The target is small ribosomal subunit protein bS20 from the PVC group.

Target sequence: MPNIKSAKKRLLTSEKSRQGNKSVKSRITTTRRKFISAVAGDDKTAADAAFGTFCSALDKGVKRGAIKKNNANRRKSRAAARLSSGFAA

Starting antibody Fv, numbered sequentially along each chain: VH: EVQLLESGPELVRLGASVKVSCKASGYNFDYATIYWVKQSHGKSLEWIGYIFTVLNFTSYNQKFKGKATLTVDKSSSTAFMHLNSLTSEDSAVYYCARYMISIRTDEETLYWGQGTSVTVSS VL: DIVMTQAAPSVPVTPGESVSISCRSSKSLLDDDGDNLLYWFLQRPGQSPQLLIYRASNRASGVPDRFSGSGSGTAFTLRISKVEAEDVGVYYCMQGFETPYTFGGGTKLDVK

Predicted complex (target, then binder):
């Protein structure tokens, strides 16, 4: 019976990890949308804060194994490029 | 209009250092994403790294870690690339480029400097 | 690092003809949003590179519609219809999928 108990535990752990990853990915999506909205609103302080929050969500996703480091780096770079297009001098 | 003006040609000796500048105009430098690219004579382009000016965030091609250092001076709207311990392998044209993605259209844009020729002589 | 391969180092062409330039990547460039992060540049003699195509198929601002990009995953094509004399130069593909960003070896368009 040890192999059956071990298999059941792995299945339950795998499901808990999948639910946690889904929550982290949802927050990445939400923070990205808030970031885009903040940049479109032409408010530097709001945009900087939203960028920081989005990057933090990406870092958390990497730590949790929900996304790969290269994926997070790509998303940060693209978000930075959107900031680069905003706010006239 | 976004414009990038790089520093002029450099003739430098083996083992010396050089600092290439990239001066931005026509846009808010506080939010610039600046790429640096190397092109050796008759060869393809190599991405060196980028710097995002609003945060002290840099990303380097591992090949150039220890060789290149990217910095910015916001007060002069200038990005810099410092190359140390120069060898003949460092002789190349070096470009800076500003990368942008439109919020409204998702259009991607790159504005390039004119290039800085660095020649390392013995 | 992702290797970008342009098998043809040069392609001869007569003005008015169409030409295709191929690029392959050692890894899929398709991101989670369904975008292929593949970029085409033209470098005319003595000039800085110029972005032609972003995300595999989108023409950059100011680029004539005779330039088009296609492909997905690991295989990409730049097509130039009705080639003009000013199209002479070296065409590079680049991946923007993961750092270090990498370029192909270039394909010289030799306009006769």
């Amino acid at each position: 019976m040890p192999n059956i108990k071990s298999a059941k535990k792995r299945l339950l752990t795998s499901e808990k990890s999948r639910q946690g990853n889904k929550s982290v990915k949802s927050r990445i999506t939400t923070t990205r949308r808030k970031f885009i909205s903040a940049v479109a609103g032409d408010d530097k302080t709001a945009a900087d804060a939203a960028f920081g929050t989005f990057c933090s969500a990406l870092d958390k996703g990497v730590k949790r194994g929900a996304i790969k480091k290269n994926n997070a780096n790509r998303r940060k770079s693209r978000a930075a490029a959107r900031l680069s297009s905003g706010f006239a001098a | 209009e976004v414009q990038l003006l790089e520093s002029g040609p450099e003739l430098v000796r083996l083992g010396a250092s050089v600092k290439v500048s990239c001066k931005a105009s026509g846009y808010n430098f506080d939010y610039a994403t600046i790429y640096w690219v190397k092109q050796s004579h008759g060869k393809s382009l190599e991405w060196i790294g980028y710097i995002f000016t609003v945060l002290n965030f840099t990303s380097y091609n591992q090949k150039f870690k220890g060789k290149a250092t990217l910095t910015v001076d916001k007060s002069s709207s200038t990005a810099f690339m410092h190359l140390n311990s120069l060898t003949s392998e460092d002789s190349a044209v070096y470009y800076c480029a500003r990368y942008m993605i439109s919020i409204r259209t998702d259009e991607e844009t790159l504005y390039w400097g004119q290039g800085t020729s660095v020649t390392v002589s013995s | 690092d992702i290797v970008m391969t342009q098998a043809a180092p040069s392609v001869p062409v007569t003005p008015g003809e169409s030409v295709s330039i191929s690029c392959r990547s050692s890894k899929s460039l398709l991101d989670d949003d369904g975008d292929n992060l593949l970029y085409w540049f033209l470098q005319r003699p003595g000039q800085s590179p110029q972005l032609l195509i972003y995300r595999a198929s989108n023409r950059a601002s100011g680029v004539p519609d005779r330039f088009s990009g296609s492909g997905s995953g690991t295989a990409f094509t730049l097509r130039i219809s009705k080639v003009e004399a000013e199209d002479v130069g070296v065409y590079y593909c680049m991946q923007g999928f993961e750092t270090p960003y990498t370029f192909g070896g270039g394909t010289k368009l030799d306009v006769k």

Every structure and binding effect here is a computer prediction, not a measurement.

Does the starting design bind worse after changing VH tyrosine 27 to glutamine and glutamate 108 to arginine, plus VL glycine 96 to tyrosine and phenylalanine 97 to alanine?

Prediction: Yes, far worse, so the start remains the working design. VH 108 trades a salt bridge with target Arg78 for a positive charge near Arg78 and Arg82, a likely source of repulsion. VH 27 also loses hydrogen bonds to the target backbone at Ser85 and Gly86.

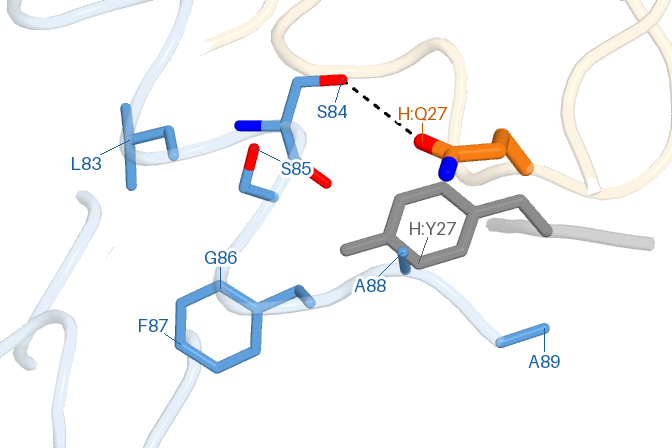
VH tyrosine 27 to glutamine near target Leu83 to Ala89, with the old side chain gray, the new orange and target residues blue. Throughout, dashed lines are the polar contacts of just the one model drawn; the discussion ignores those that don't recur across predictions.

What is the net effect of changing VH threonine 105 to serine and VL leucine 37 to glutamate?

Prediction: A gain in binding, and both changes are kept. VL Glu37, in CDR-L1, still lies against target Arg74 and adds salt bridges to Arg74 and Arg78. The backbone of VH Ser105 gains a hydrogen bond to target Arg82. Either change may help in this setting.

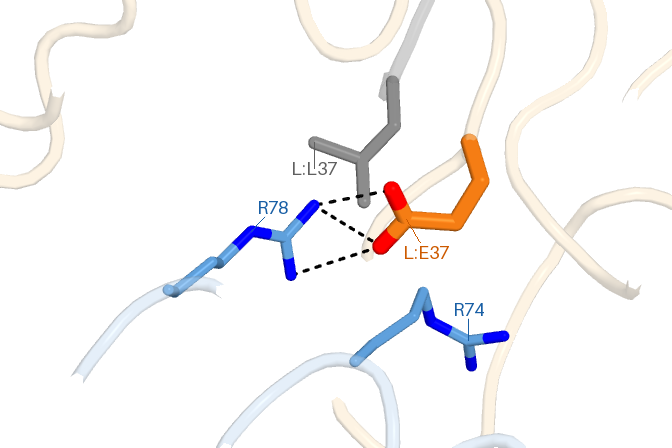
VL leucine 37 to glutamate beside target Arg74 and Arg78.

What does changing VH asparagine 28 to serine and isoleucine 103 to valine do to binding?

Prediction: It impairs binding, and neither change is kept. VH 28 loses its hold on target Phe87 and Ala88, while the shorter VH Val103 no longer reaches target Gly86. Their separate costs are unclear.

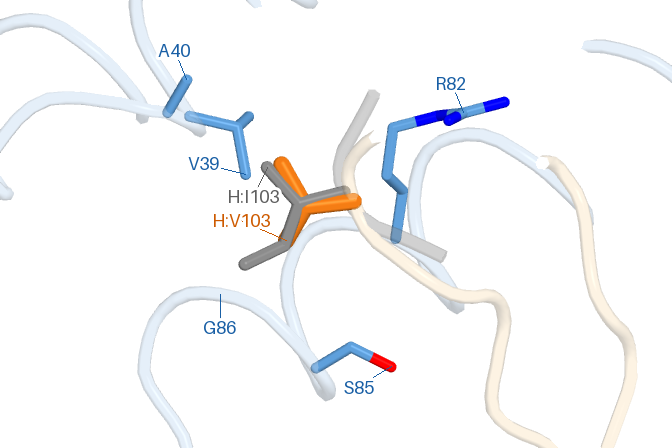
VH isoleucine 103 to valine near target Val39, Ala40 and Gly86.

Is binding worse after changing VH threonine 33 to valine, phenylalanine 52 to methionine and isoleucine 101 to valine, plus VL aspartate 33 to glutamate?

Prediction: No, it is better, and this mutant becomes the working design. Flexible VH Met52, in CDR-H2, adds contact with target Lys76. The longer VL Glu33 rests against target Arg75 while keeping its salt bridge. These additions may improve the fit, though no single change can be credited.

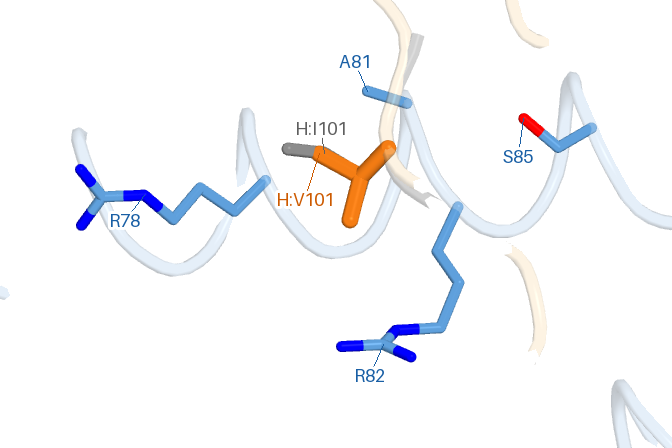
VH isoleucine 101 to valine against target Arg78, Ala81 and Arg82.

What is the net effect of changing VH tyrosine 31 to phenylalanine, tyrosine 99 to threonine, serine 102 to leucine and aspartate 106 to isoleucine?

Prediction: A large loss in binding, so the working design stands. Without its hydroxyl, VH 31 cannot hydrogen-bond to target Lys44 and Asp48. VH 99 loses its bond to target Arg78, and VH 106 its salt bridges to target Arg32 and Arg82. Depriving so many charged groups of partners probably explains the drop.

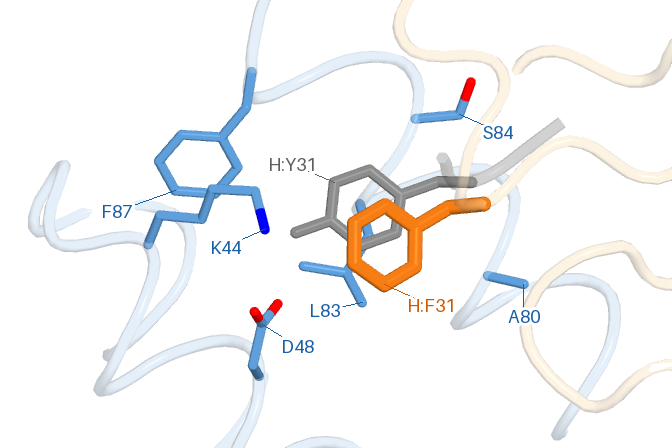
VH tyrosine 31 to phenylalanine near target Lys44, Asp48 and Leu83.

What happens on changing VH tyrosine 31 to valine and isoleucine 103 to arginine, plus VL glutamate 33 to aspartate and glycine 96 to asparagine?

Prediction: Binding is essentially unchanged, and the mutant is set aside. VH Val31 gives up the bonds to target Lys44 and Asp48, but VH Arg103 bonds to the target backbone at Val39, Gly41 and Gly86. Gains and losses may cancel.

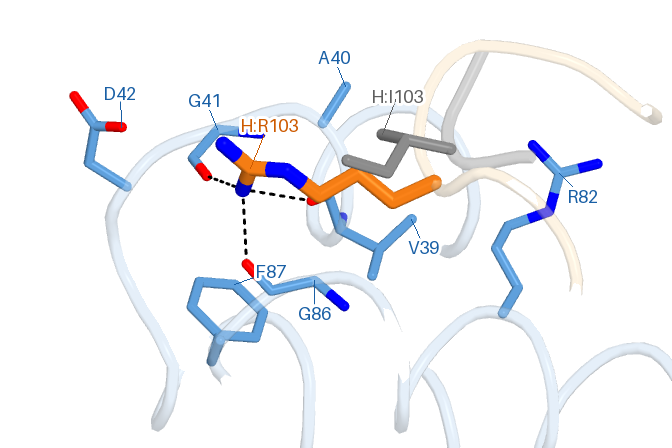
VH isoleucine 103 to arginine near target Val39, Gly41 and Gly86.

Is binding worse after changing VH tyrosine 27 to phenylalanine, asparagine 28 to isoleucine and serine 102 to arginine, plus VL glutamate 33 to arginine?

Prediction: No, it is about the same, and nothing is carried forward. VH 28 and 102 bond to the target through their backbones, which may explain their tolerance. VL Arg33 replaces a salt bridge with a like charge near target Arg75, and the contacts do not show why no net penalty follows.

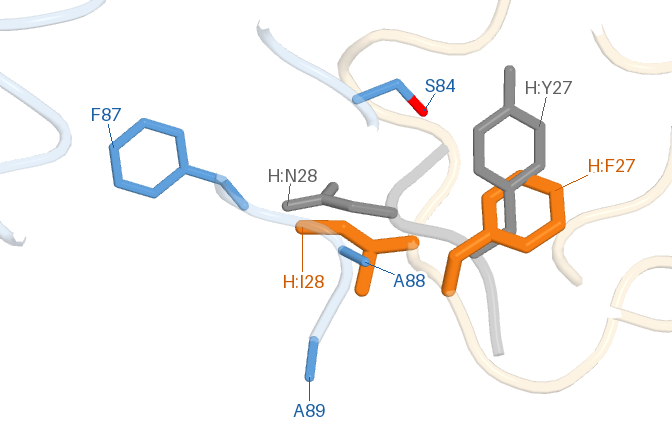
VH asparagine 28 to isoleucine and tyrosine 27 to phenylalanine near target Phe87 and Ala88.

What is the net effect of changing VH tyrosine 31 to leucine, valine 33 to proline and glutamate 108 to leucine, plus VL tyrosine 39 to tryptophan?

Prediction: A loss in binding, and the mutant is dropped. Target Arg78 loses both its salt bridge to VH 108 and its hydrogen bond to VL 39, which plausibly matters. VH Leu31 also falls short of target Lys44 and Asp48.

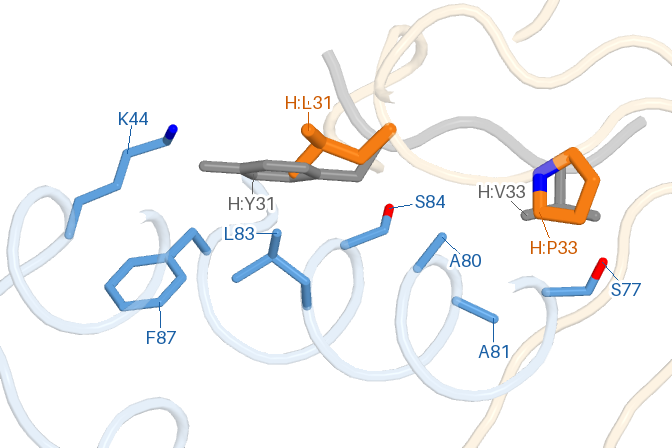
VH tyrosine 31 to leucine and valine 33 to proline near target Lys44, Ala80 and Leu83.

How does binding respond to changing VH methionine 52 to phenylalanine, methionine 100 to glutamate and serine 105 to threonine, plus VL glutamate 37 to leucine?

Prediction: It is greatly impaired, so the working design stays. Three changes restore starting residues, with VL 37 losing its salt bridges to target Arg74 and Arg78. The fourth, VH Glu100, gives up packing against target Ser85 and brings a charge with no target partner, which may be costly.

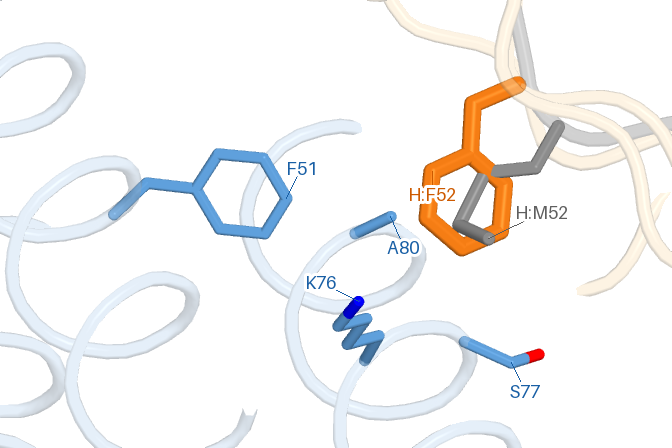
VH methionine 52 to phenylalanine near target Phe51, Lys76, Ser77 and Ala80.

Is binding worse after changing VH valine 33 to leucine, methionine 100 to isoleucine and valine 101 to glutamate, plus VL aspartate 31 to tryptophan?

Prediction: Yes, it is worse, and the changes are discarded. VH Glu101 forms salt bridges with target Arg78 and Arg82, but VL Glu37 and Tyr39 lose their bonds to that same Arg78. The new acid may simply displace existing partners. VL 31 also loses its salt bridge to target Arg74.

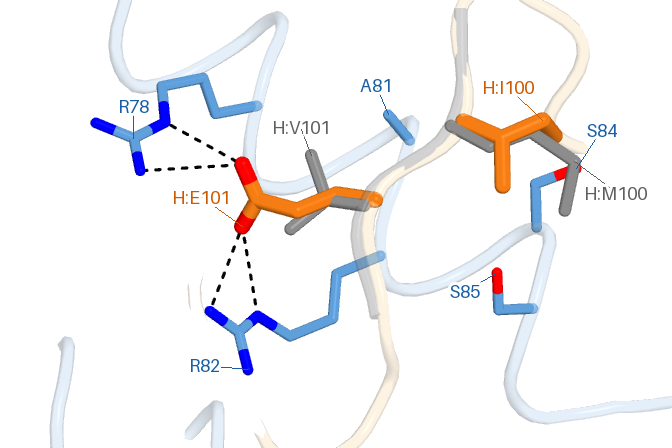
VH valine 101 to glutamate and methionine 100 to isoleucine near target Arg78, Arg82 and Ser85.

What is the net effect of changing VH arginine 98 to leucine, serine 102 to glycine, isoleucine 103 to valine and leucine 110 to phenylalanine?

Prediction: A gain in binding, and all four CDR-H3 changes join the working design. Their own contacts do not explain it: VH 98 loses a hydrogen bond to target Ser84, and VH 110 makes no lasting contact. VH Tyr27 now bonds to that serine, and shedding a positive charge may suit this basic target.

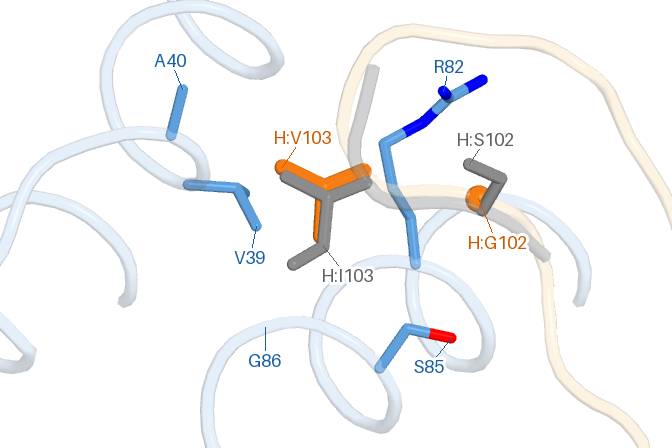
VH isoleucine 103 to valine and serine 102 to glycine near target Val39, Ala40 and Arg82.

What does changing VH tyrosine 99 to arginine and serine 105 to glutamine, plus VL tyrosine 39 to glutamine and phenylalanine 97 to proline, do to binding?

Prediction: It sharply impairs binding, and none is kept. Both tyrosines hydrogen-bond to target Arg78 in the working design. The mutant loses those bonds and sets VH Arg99 beside that arginine, where the charges probably repel.

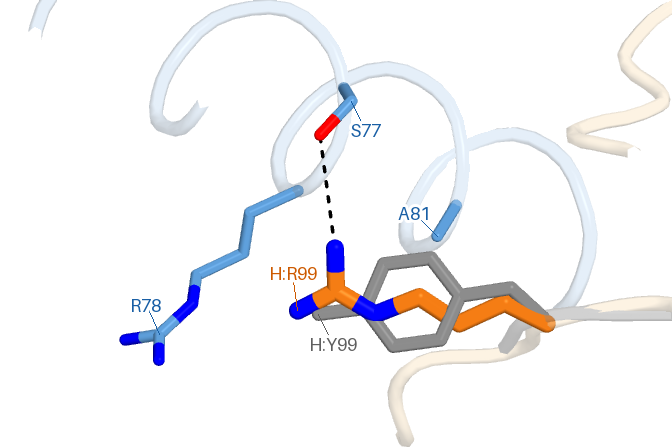
VH tyrosine 99 to arginine beside target Ser77, Arg78 and Ala81.

Is binding worse after changing VH tyrosine 27 to asparagine, tyrosine 50 to phenylalanine, leucine 55 to aspartate and valine 101 to tyrosine?

Prediction: Yes, it is worse, so the working design holds. VH Leu55 nestles against target Phe51 and Lys76, whereas aspartate only grazes Phe51 and probably suits its nonpolar ring poorly. VH 27 loses its bond to target Ser84, and the larger VH Tyr101 gains no new partner.

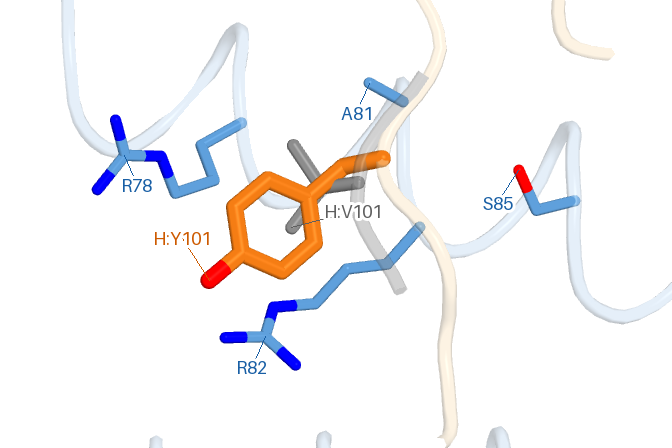
VH valine 101 to tyrosine against target Arg78, Ala81 and Arg82.

What is the net effect of changing VH asparagine 28 to serine and methionine 100 to glycine?

Prediction: No appreciable effect on binding, and the mutant is not adopted. VH Ser28 preserves the backbone bond with target Ala88. VH Gly100 largely loses contact with target Ser85, suggesting that the methionine's packing is dispensable.

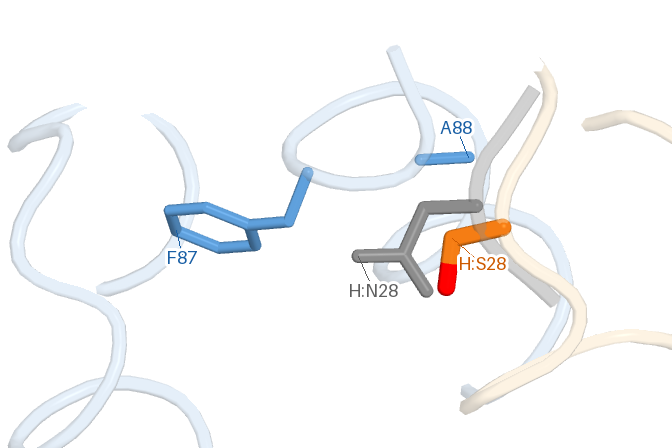
VH asparagine 28 to serine beside target Phe87 and Ala88.

What happens on changing VH asparagine 28 to serine, valine 103 to tyrosine and serine 105 to isoleucine, plus VL phenylalanine 97 to proline?

Prediction: Binding weakens, and the working design remains. VH Tyr103 loses contact with target Val39 and Ser85 and its backbone bond to target Arg82, so the ring may fit poorly here. VL 97 also loses its backbone bond to target Arg74.

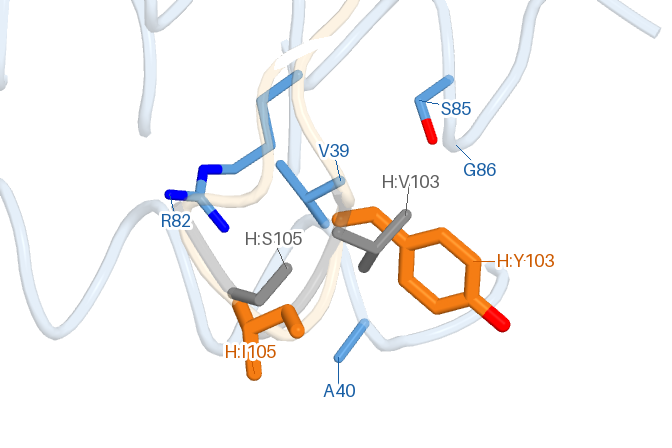
VH valine 103 to tyrosine and serine 105 to isoleucine near target Val39, Ala40 and Arg82.

Is binding worse after changing VH phenylalanine 57 to leucine and valine 101 to phenylalanine?

Prediction: Yes, it is worse, and both are dropped. The contacts offer little explanation: VH 57 loses only a faint touch on target Asn73, and VH Phe101 keeps valine's partners. Together with the earlier tyrosine mutant, this hints that rings are unwelcome at VH 101.

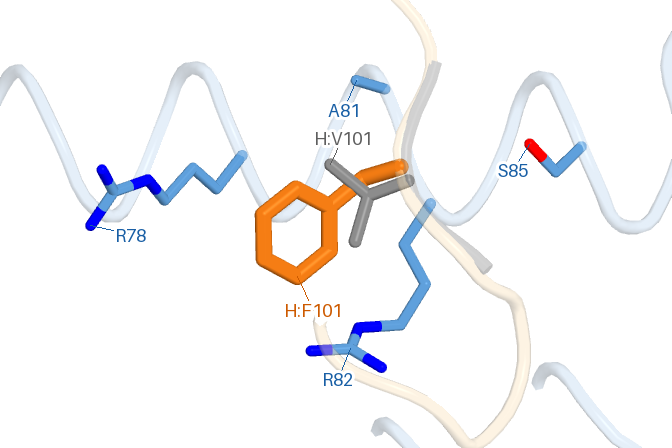
VH valine 101 to phenylalanine against target Arg78, Ala81 and Arg82.

What is the net effect of changing VH serine 105 to threonine, plus VL glutamate 33 to aspartate, glutamate 37 to leucine and phenylalanine 97 to leucine?

Prediction: Binding stays about level, and the working design is retained. VL 37 loses its salt bridges to target Arg74 and Arg78, while VL Leu97 adds a backbone bond to target Asn70. Those bridges therefore seem dispensable or replaceable, which casts more suspicion on VH Glu100 and Phe52 in the earlier mutant that also lacks them.

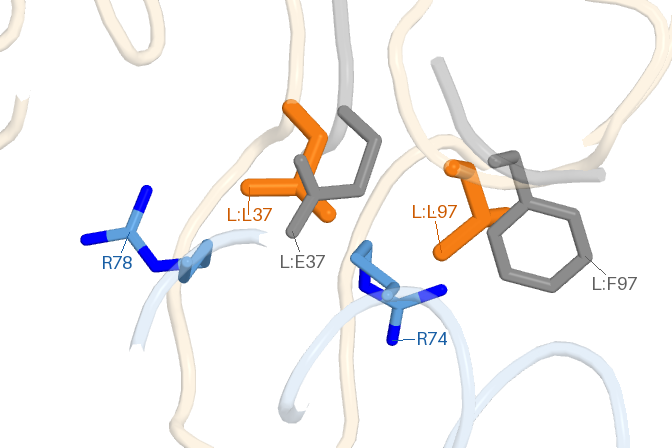
VL glutamate 37 to leucine and phenylalanine 97 to leucine near target Arg74 and Arg78.

Which design comes out best overall?

Prediction: The last working design, which is expected to bind far better than the start, with a confidently modelled interface. It carries VH Val33, Met52, Leu98, Val101, Gly102, Val103, Ser105 and Phe110, with VL Glu33 and Glu37.

Final sequence: VH: EVQLLESGPELVRLGASVKVSCKASGYNFDYAVIYWVKQSHGKSLEWIGYIMTVLNFTSYNQKFKGKATLTVDKSSSTAFMHLNSLTSEDSAVYYCALYMVGVRSDEETFYWGQGTSVTVSS VL: DIVMTQAAPSVPVTPGESVSISCRSSKSLLDDEGDNELYWFLQRPGQSPQLLIYRASNRASGVPDRFSGSGSGTAFTLRISKVEAEDVGVYYCMQGFETPYTFGGGTKLDVK

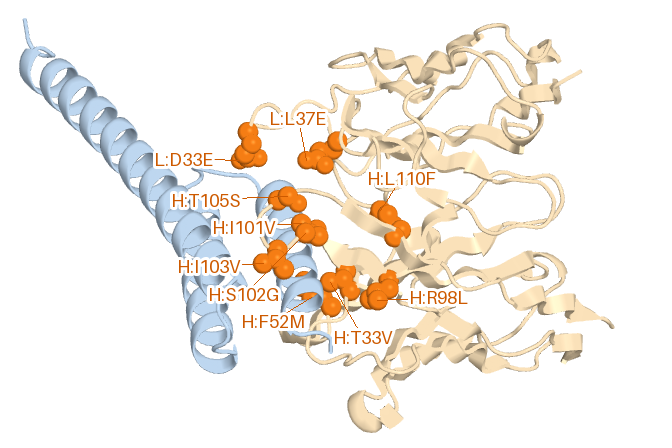
The final complex, with the target pale blue, the binder pale orange and side chains that differ from the start as orange spheres.

What does this target want from a binder?

The predictions favor acids and hydrogen-bonding tyrosines around the target's arginine-rich helix. Target Arg78 pairs with VH Glu108 and Tyr99 and with VL Glu37 and Tyr39. VH Asp106 meets target Arg32 and Arg82, and the CDR-L1 acids meet target Arg74 and Arg75, although VL 33 and 37 can lose their acids without a net penalty in some combinations.

Elsewhere they favor tyrosine at VH 31 to reach target Lys44 and Asp48, unless new contacts compensate. Moderately sized nonpolar side chains supply the packing: VH Val33, Met52 and Val101 along the helix, VH Leu55 on target Phe51, and VH Val103 on target Val39 and Ala40.

They disfavor arginine at VH 99 or 108, acids at VH 55, 100 or 101, aromatic rings at VH 101 or 103, and stripping target Arg78 of its VH partners. Because every mutant combines changes, each of these preferences is an inference.